# A nanobody on the helices of a hemerythrin-like protein

The starting design was a nanobody lying across a mostly helical face of its target, a hemerythrin-like domain-containing protein from Actinomycetes. All structures and effects on binding described here came from computational prediction, not from experiment.

Target: MTETPIDVVDELTADHRAALELLDEVIFSSDPQHRRDTVNTAIAEVVRHTVAEKVYLHPSMQSHLPDGDEAVQHDIAEHALLEQVMKDLGQVEVRDPEFHRLVEAMRKALREHAEHQEHHRFPHLREHVPAEELARLHAQVTHAKQAAPTRPHRDAPHAEPLHKTVDPGAGMVDRLRERLTARAHDDIDPEAIDQP

Starting nanobody: EVQLVESGGGLVQPGRSLTLSCAASGFSISDFSMTWYRQAPGKQRELVAFIGRVRIYYADSVKGRFTISRDNAKNSIYLQMNSLRPEDTALYYCAALSMTLPGPDDPEKYWGQGTQVTVSS

Modelled complex:
Amino acid sequence: MTETPIDVVDELTADHRAALELLDEVIFSSDPQHRRDTVNTAIAEVVRHTVAEKVYLHPSMQSHLPDGDEAVQHDIAEHALLEQVMKDLGQVEVRDPEFHRLVEAMRKALREHAEHQEHHRFPHLREHVPAEELARLHAQVTHAKQAAPTRPHRDAPHAEPLHKTVDPGAGMVDRLRERLTARAHDDIDPEAIDQP
Amino acid sequence: EVQLVESGGGLVQPGRSLTLSCAASGFSISDFSMTWYRQAPGKQRELVAFIGRVRIYYADSVKGRFTISRDNAKNSIYLQMNSLRPEDTALYYCAALSMTLPGPDDPEKYWGQGTQVTVSS
Repeated sequence: MTETPIDVVDELTADHRAALELLDEVIFSSDPQHRRDTVNTAIAEVVRHTVAEKVYLHPSMQSHLPDGDEAVQHDIAEHALLEQVMKDLGQVEVRDPEFHRLVEAMRKALREHAEHQEHHRFPHLREHVPAEELARLHAQVTHAKQAAPTRPHRDAPHAEPLHKTVDPGAGMVDRLRERLTARAHDDIDPEAIDQP
Repeated sequence: EVQLVESGGGLVQPGRSLTLSCAASGFSISDFSMTWYRQAPGKQRELVAFIGRVRIYYADSVKGRFTISRDNAKNSIYLQMNSLRPEDTALYYCAALSMTLPGPDDPEKYWGQGTQVTVSS
């Protein structure tokens, strides 16, 4: 048996594949509506992914990695670069030649982020973070994703996809990040909300 | 040598089925997004179906009739085409796009040469 149960590293790796596949789908498509909807889904997936890293993964990195603070700052810088490309994408029309260029830029940035995490960060996490904590983080991230689906689920087939819960355009990235961050804080400390 | 080779095309009557294959050699498809395109004479190339490691997409014109699948062990993708119609007549070909950074001399994208599907009306 491969013996490792699915953990947060597996979950976050799957996020990279899902988002990159959405961008590939955009590159292959010639239908403007499909291209816009799929890009917006990809943006929602990436924002959800980076919020999950910020809220759940970064504290564990700071607690367990020898260079945890430096590692978190590096990830924050990567997230900022990726977010800027996504914001620029929100400002251009699908028929604008710039749209294709920005899709390629987003794909490149995401692929570089994914390669760095999968070949460096994630192996170090498995070396330094207890397997039980990686499994608990997986459960937390899964729970957060169920509350913010990017596509219809069997368990919630009528749930609005995340990118449709906010106005589209340049502000979409910020609105998604703010919504997801606020919900994640509620999940981490629900008893703080109820304290007298 | 790197290739995508399609097979399984032919002449069929409306309502019948065909299975197309796309075999990759010289690279592993496991790190690639794969797609089936089609192009009829005088028409623009149309995306038919897309398959990643986790995502599958179908054009509306084929949804419910066509099924894309991937077999990494055989380094191949397939397109099961059911309930064929005359408008499905086209040259069908596969394409692959790398999800990882390719080596300095490796292409990011590969195209097949195509296999003809003709549905007589």

Numbering runs sequentially along each chain, without an antibody scheme. The nanobody's Thr35, Tyr37, Phe50, Ala95 and Leu97 surrounded target Phe28. CDR2 followed an acidic stretch containing target Glu21, Asp24 and Glu25, while CDR3 reached target Arg107 and Arg111. Each mutant was made from, and compared with, the incumbent, the best design so far.

## Around target Phe28 and the acidic helix

Leu97→Phe in CDR3 was predicted to bind far worse than the start. The leucine had nestled among target Asp24, Ile27, Phe28 and Arg107. The mutant could not be placed reliably, so crowding by the rigid ring is only an inference.

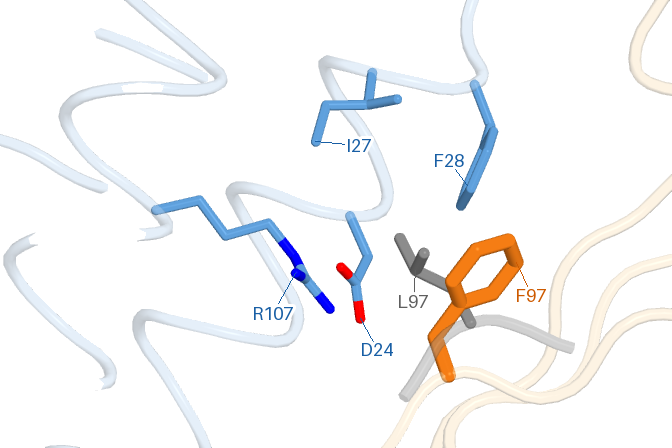
Leu97→Phe, with the old side chain gray, the new one orange, and target Asp24, Ile27, Phe28 and Arg107 blue. Throughout, dashed lines are the polar contacts of just the one model drawn; a bond that most other predictions lack is treated as absent in the text.

Met99→Tyr, also in CDR3, was inferior by the score. Methionine had rested against target Arg17 and Glu21, where a flexible chain may fit more easily than a ring, but the mutant's position was too uncertain to tell.

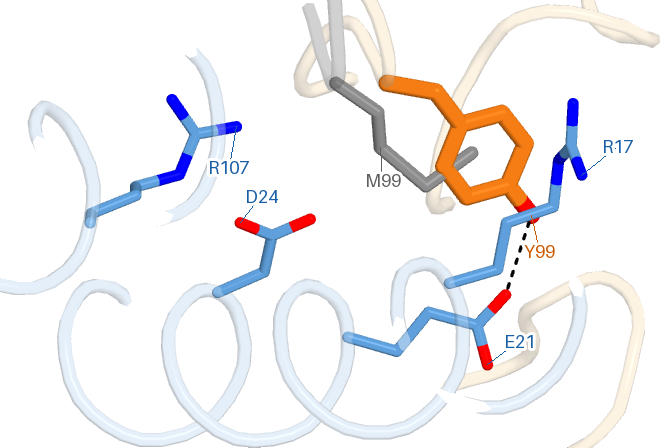
Met99→Tyr with target Arg17, Glu21, Asp24 and Arg107.

In CDR1, Ser33→Thr was predicted to impair binding. Serine had touched and hydrogen-bonded to target Asp24. Threonine retains a hydroxyl, so its extra methyl may have been the obstacle, though no dependable complex emerged.

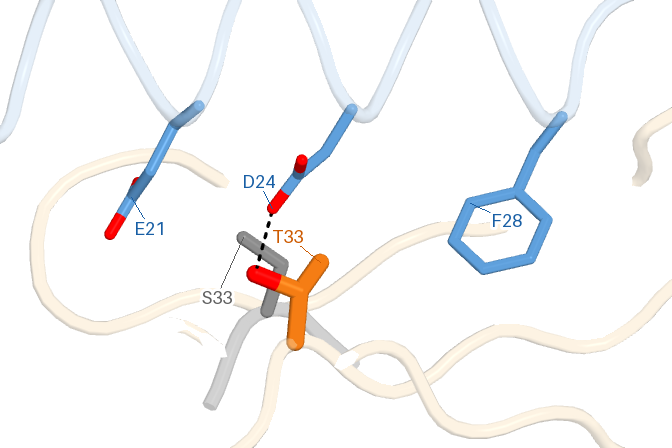
Ser33→Thr with target Glu21, Asp24 and Phe28.

The CDR2 mutant Arg55→Tyr was predicted to bind worse. Arginine had lain against target Glu21 and Leu22 and formed a salt bridge with Glu25. The new pose was unclear, but losing that bridge plausibly outweighed any relief of repulsion from target Arg151.

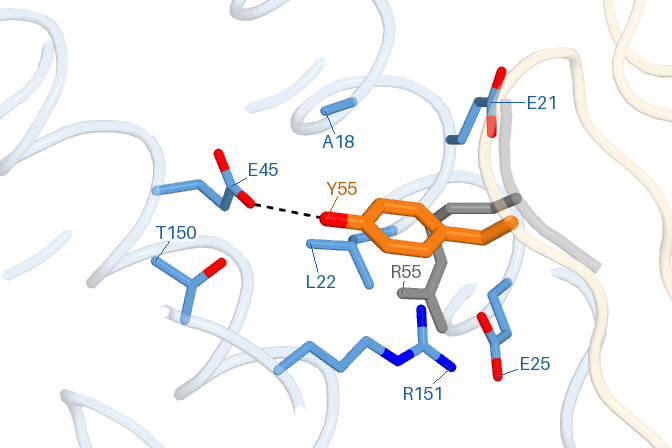
Arg55→Tyr with target residues including Glu21, Leu22, Glu25 and Arg151.

Phe50→Tyr, in the same loop, was far inferior by the score. Phenylalanine had spanned target Glu21, Asp24, Glu25 and Phe28. So enclosed a site may have had no room for a hydroxyl, although the mutant gave no trustworthy structure.

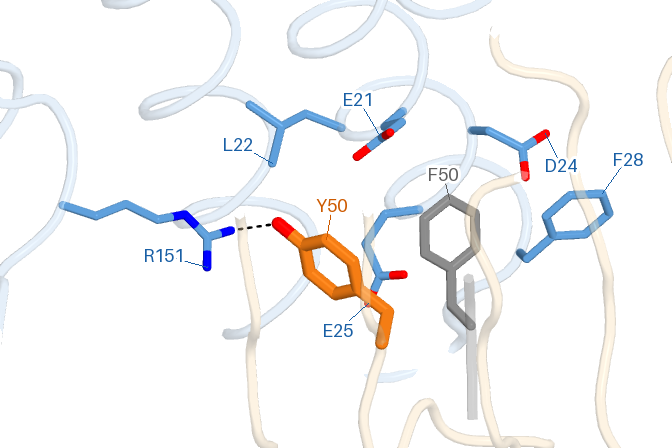
Phe50→Tyr with target residues including Glu21, Asp24, Glu25 and Phe28.

## Along CDR3

Glu108→Gln was predicted to improve binding, and this mutant became the incumbent. Salt bridges to target Arg107 and Arg111 gave way to a hydrogen bond with target Glu104. Exposed salt bridges can be worth little, and a neutral amide may have suited that acidic neighbour better.

Other contacts moved too, blurring the explanation. The backbones of nanobody Arg45 and Met99 gained hydrogen bonds to target Ser30 and Arg111, respectively, while nanobody Leu101 lost its backbone bond to target Glu115. Nanobody Val54 shifted from target Ala18 to Arg17, which Met99 no longer touched.

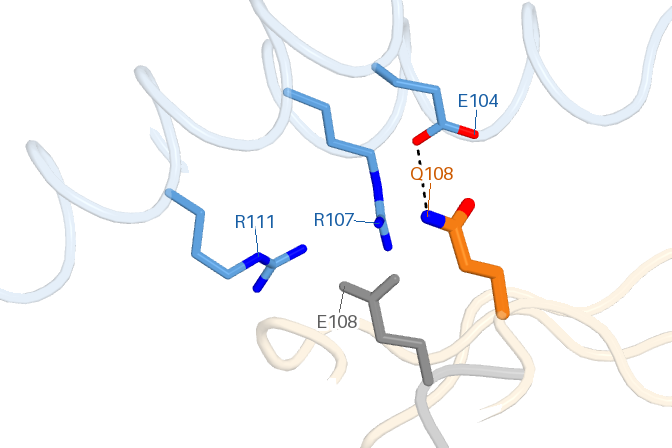
Glu108→Gln with target Glu104, Arg107 and Arg111.

On that background, Met99→Gln was predicted to bind better and was carried forward. A hydrogen bond to target Glu21 replaced the backbone bond to target Arg111. Glutamine is flexible like methionine and slimmer than tyrosine, and its amide probably suited these charged surroundings.

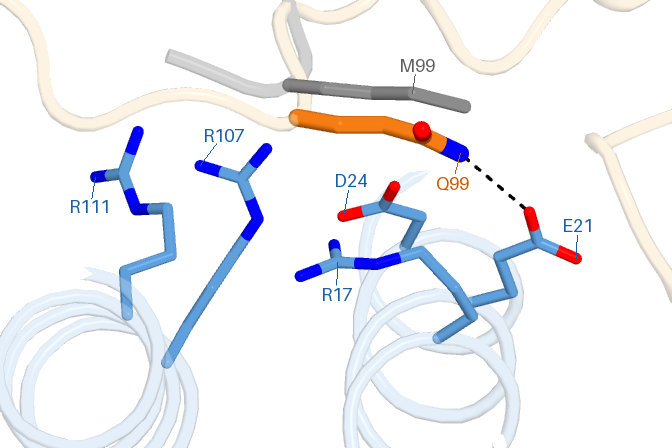
Met99→Gln with target Arg17, Glu21, Asp24, Arg107 and Arg111.

By the score, Ala95→Val was inferior to the new incumbent. Valine pressed against target Phe28, which alanine had only grazed, but nanobody Arg45 lost its bond to target Ser30 and nanobody Val54 left target Arg17. The added bulk may have nudged the whole binder.

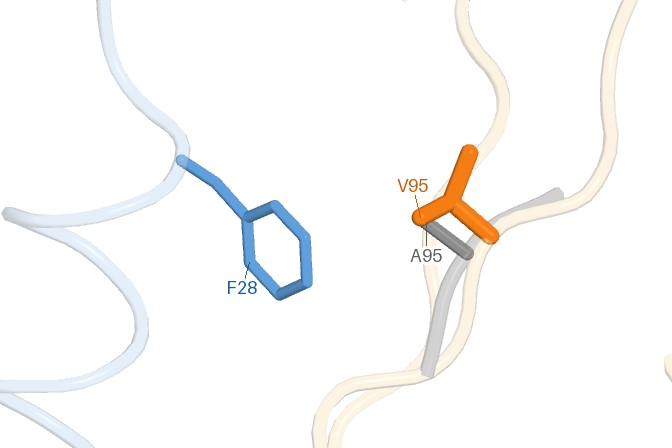
Ala95→Val beside target Phe28.

Ala96→Glu was predicted to impair binding severely. This alanine had scarcely reached target Phe28, and the mutant had no reliable placement, so contacts explain little. A charge at the base of CDR3 may have disturbed the loop.

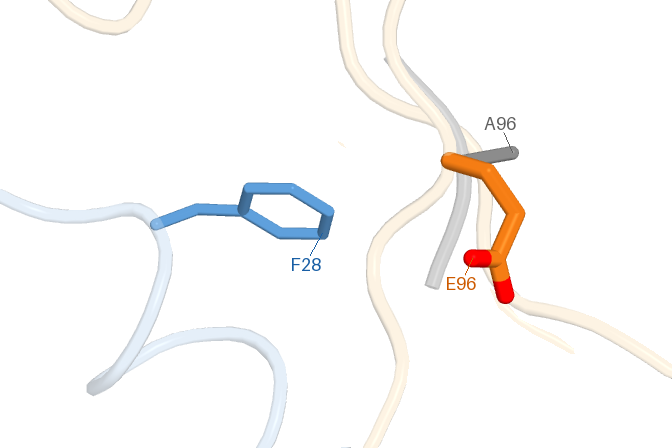
Ala96→Glu laid onto the earlier design's pose, with target Phe28.

## Near target Arg17, Glu21 and Asp24

Arg53→Tyr in CDR2 was predicted to bind much worse. It removed a positive charge near target Arg17 and kept the backbone hydrogen bond to target Glu21. Nanobody Arg55 stopped leaning on that glutamate, but this hardly explains so large a drop.

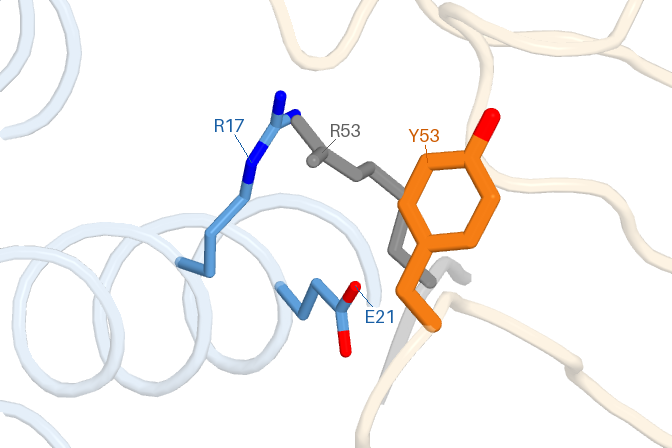
Arg53→Tyr with target Arg17 and Glu21.

Next door, Val54→Arg was greatly inferior by the score. Valine had touched target Arg17 while its backbone bonded to target Glu21. The mutant's pose was uncertain, but a long cation beside another arginine could both crowd and repel it.

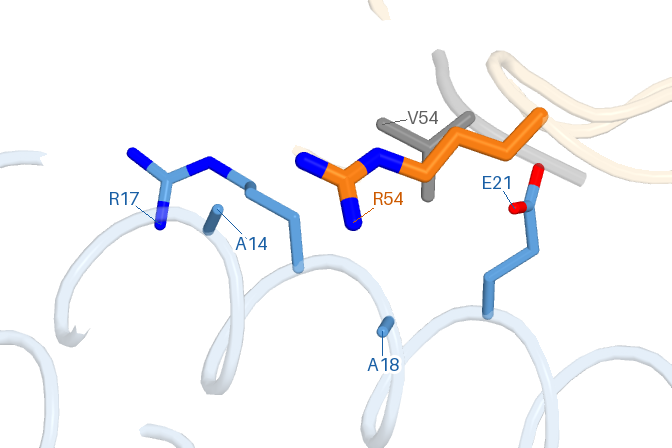
Val54→Arg with target Ala14, Arg17, Ala18 and Glu21.

Arg53→Asp left predicted binding about the same, and the incumbent stayed. The backbone bond to target Glu21 survived. Reversing the charge apparently traded repulsion from target Arg17 for repulsion from that glutamate.

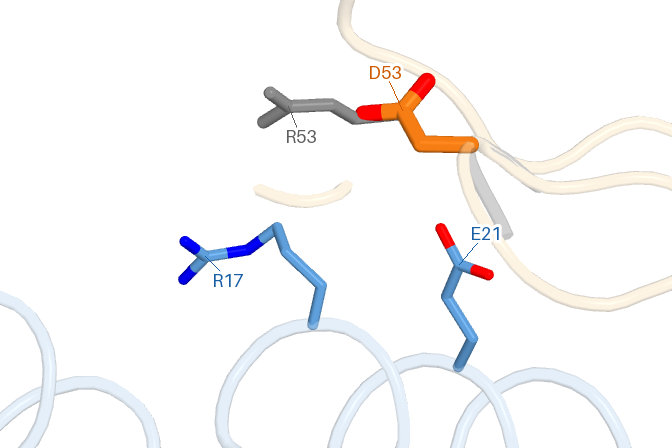
Arg53→Asp with target Arg17 and Glu21.

Ser33→Asp was predicted to bind far worse. It put a carboxylate where a hydroxyl had hydrogen-bonded to target Asp24. Repulsion between the acids is the natural inference, though there was no credible complex to inspect.

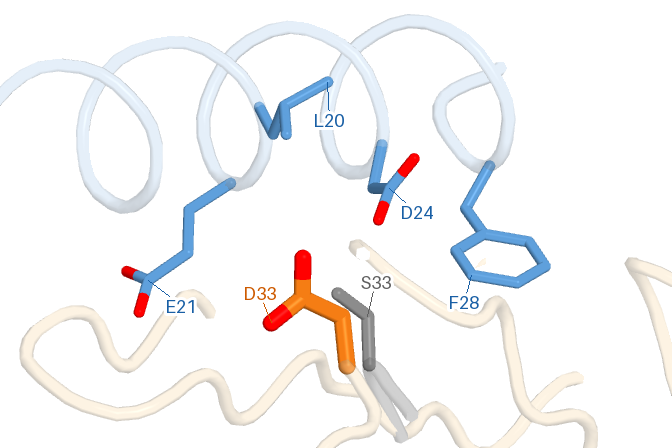
Ser33→Asp with target Leu20, Glu21, Asp24 and Phe28.

Arg53→Thr was roughly level with the incumbent by the score and was not kept. Threonine preserved the backbone bond to target Glu21, added another hydrogen bond to it, and removed the charge near target Arg17. The new bond may merely have replaced one to water.

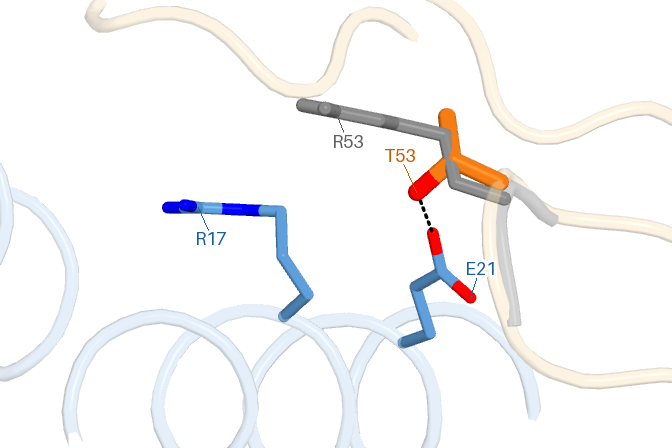
Arg53→Thr with target Arg17 and Glu21.

## Nonpolar contacts from target Phe28 to Ala18

Phe50→Arg was predicted to impair binding greatly. Although target Glu21, Asp24 and Glu25 are acidic, phenylalanine had met them and target Phe28 through close packing. The mutant could not be positioned with confidence, suggesting that opposite charge was no substitute for the ring's shape.

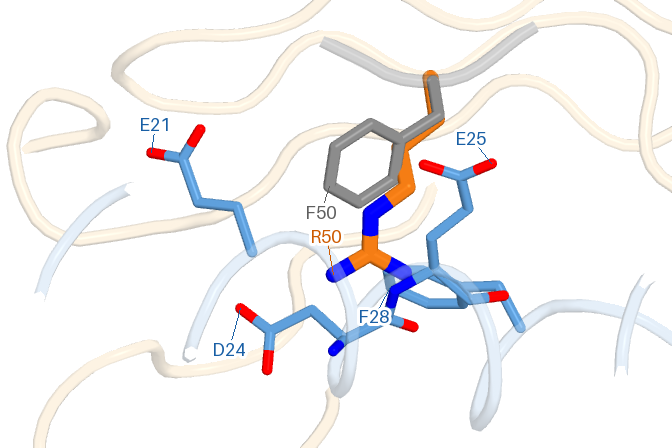
Phe50→Arg laid onto the earlier design's pose, with target Glu21, Asp24, Glu25 and Phe28.

Leu97→Tyr was far inferior by the score. No convincing arrangement replaced leucine's fit among target Asp24, Ile27, Phe28 and Arg107. Together with the phenylalanine mutant, this suggested a recess unsuited to aromatic rings.

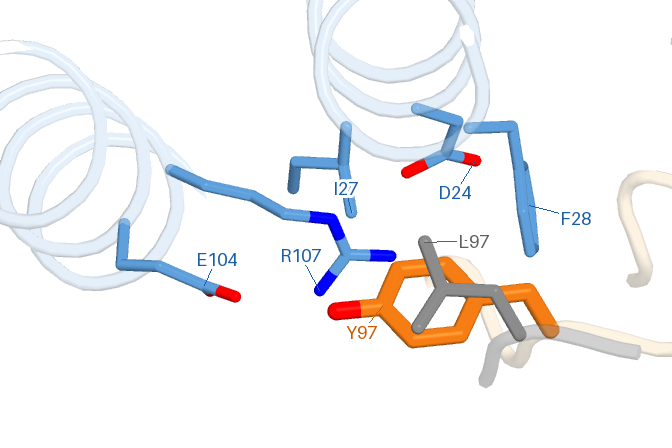
Leu97→Tyr with target Asp24, Ile27, Phe28, Glu104 and Arg107.

Thr35→Val in CDR1 was superior by the score and joined the incumbent. Both side chains lay against target Phe28. They are nearly the same shape, so exchanging a hydroxyl for a methyl probably gave the ring a less polar neighbour without crowding it.

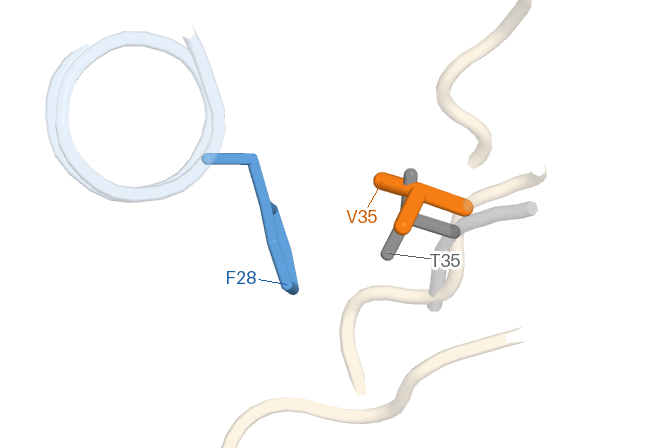
Thr35→Val beside target Phe28.

Against this incumbent, Val54→Ala was predicted to bind far worse. Alanine kept the backbone bond to target Glu21 but lost valine's contacts with target Arg17 and Ala18. Nanobody Phe50 and Arg55 also lost their packing against that glutamate, so valine may have helped seat the whole loop.

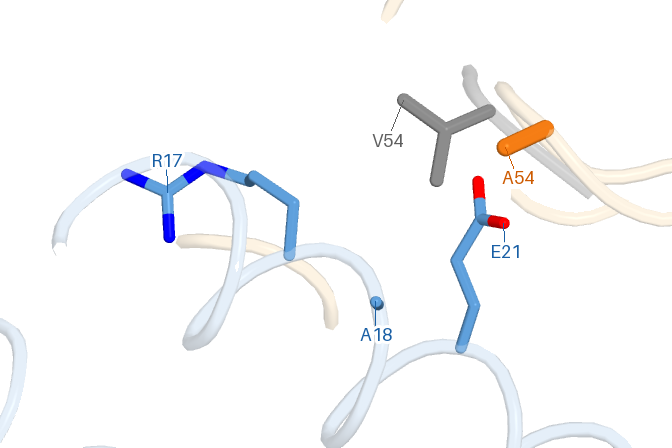
Val54→Ala with target Arg17, Ala18 and Glu21.

## The whole interface

The best design of the series carried the substitutions Thr35→Val/Met99→Gln/Glu108→Gln. It was predicted to bind far better than the start, with a confidently modelled interface.

Final nanobody: EVQLVESGGGLVQPGRSLTLSCAASGFSISDFSMVWYRQAPGKQRELVAFIGRVRIYYADSVKGRFTISRDNAKNSIYLQMNSLRPEDTALYYCAALSQTLPGPDDPQKYWGQGTQVTVSS

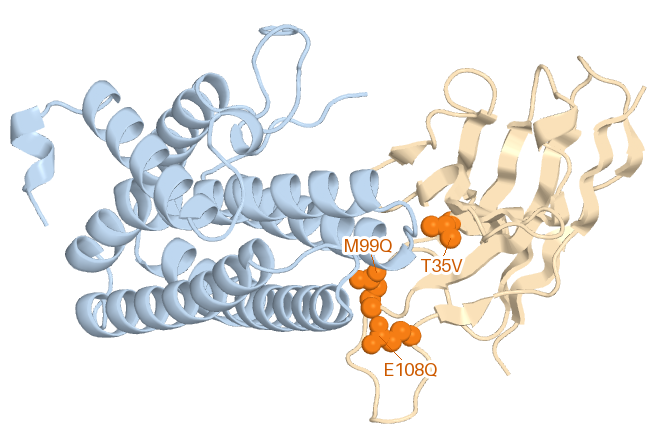
The final complex, with the target pale blue, the nanobody pale orange, and side chains that differ from the start as orange spheres.

In the final model, nanobody Gln99 made a backbone bond to target Arg111, and neither new glutamine showed its earlier hydrogen bond to a target glutamate. Those bonds are therefore tentative explanations for the gains.

Overall, the predictions favored a snug, largely nonpolar cradle for target Phe28, built from nanobody Val35, Phe50 and Leu97 alongside the unvaried Tyr37 and Leu47, with alanines at 95 and 96. Along the acidic helix, they favored a small hydroxyl at binder position 33 for target Asp24, arginine at 55 for target Glu25, and valine at 54 against target Arg17 and Ala18, with the CDR2 backbone holding target Glu21. Neutral, polar glutamine was preferred at binder positions 99 and 108, while 53 accepted arginine, aspartate or threonine about equally.

The predictions disfavored new aromatic rings at binder positions 53, 55, 97 and 99, new charges at 33, 50, 54 and 96, and trimming the valine at 54. Even a methyl added at 33 or 95, or a hydroxyl at 50, was predicted to cost binding, so close contacts here appeared to reward matching the size of the side chain first and then tuning its polarity.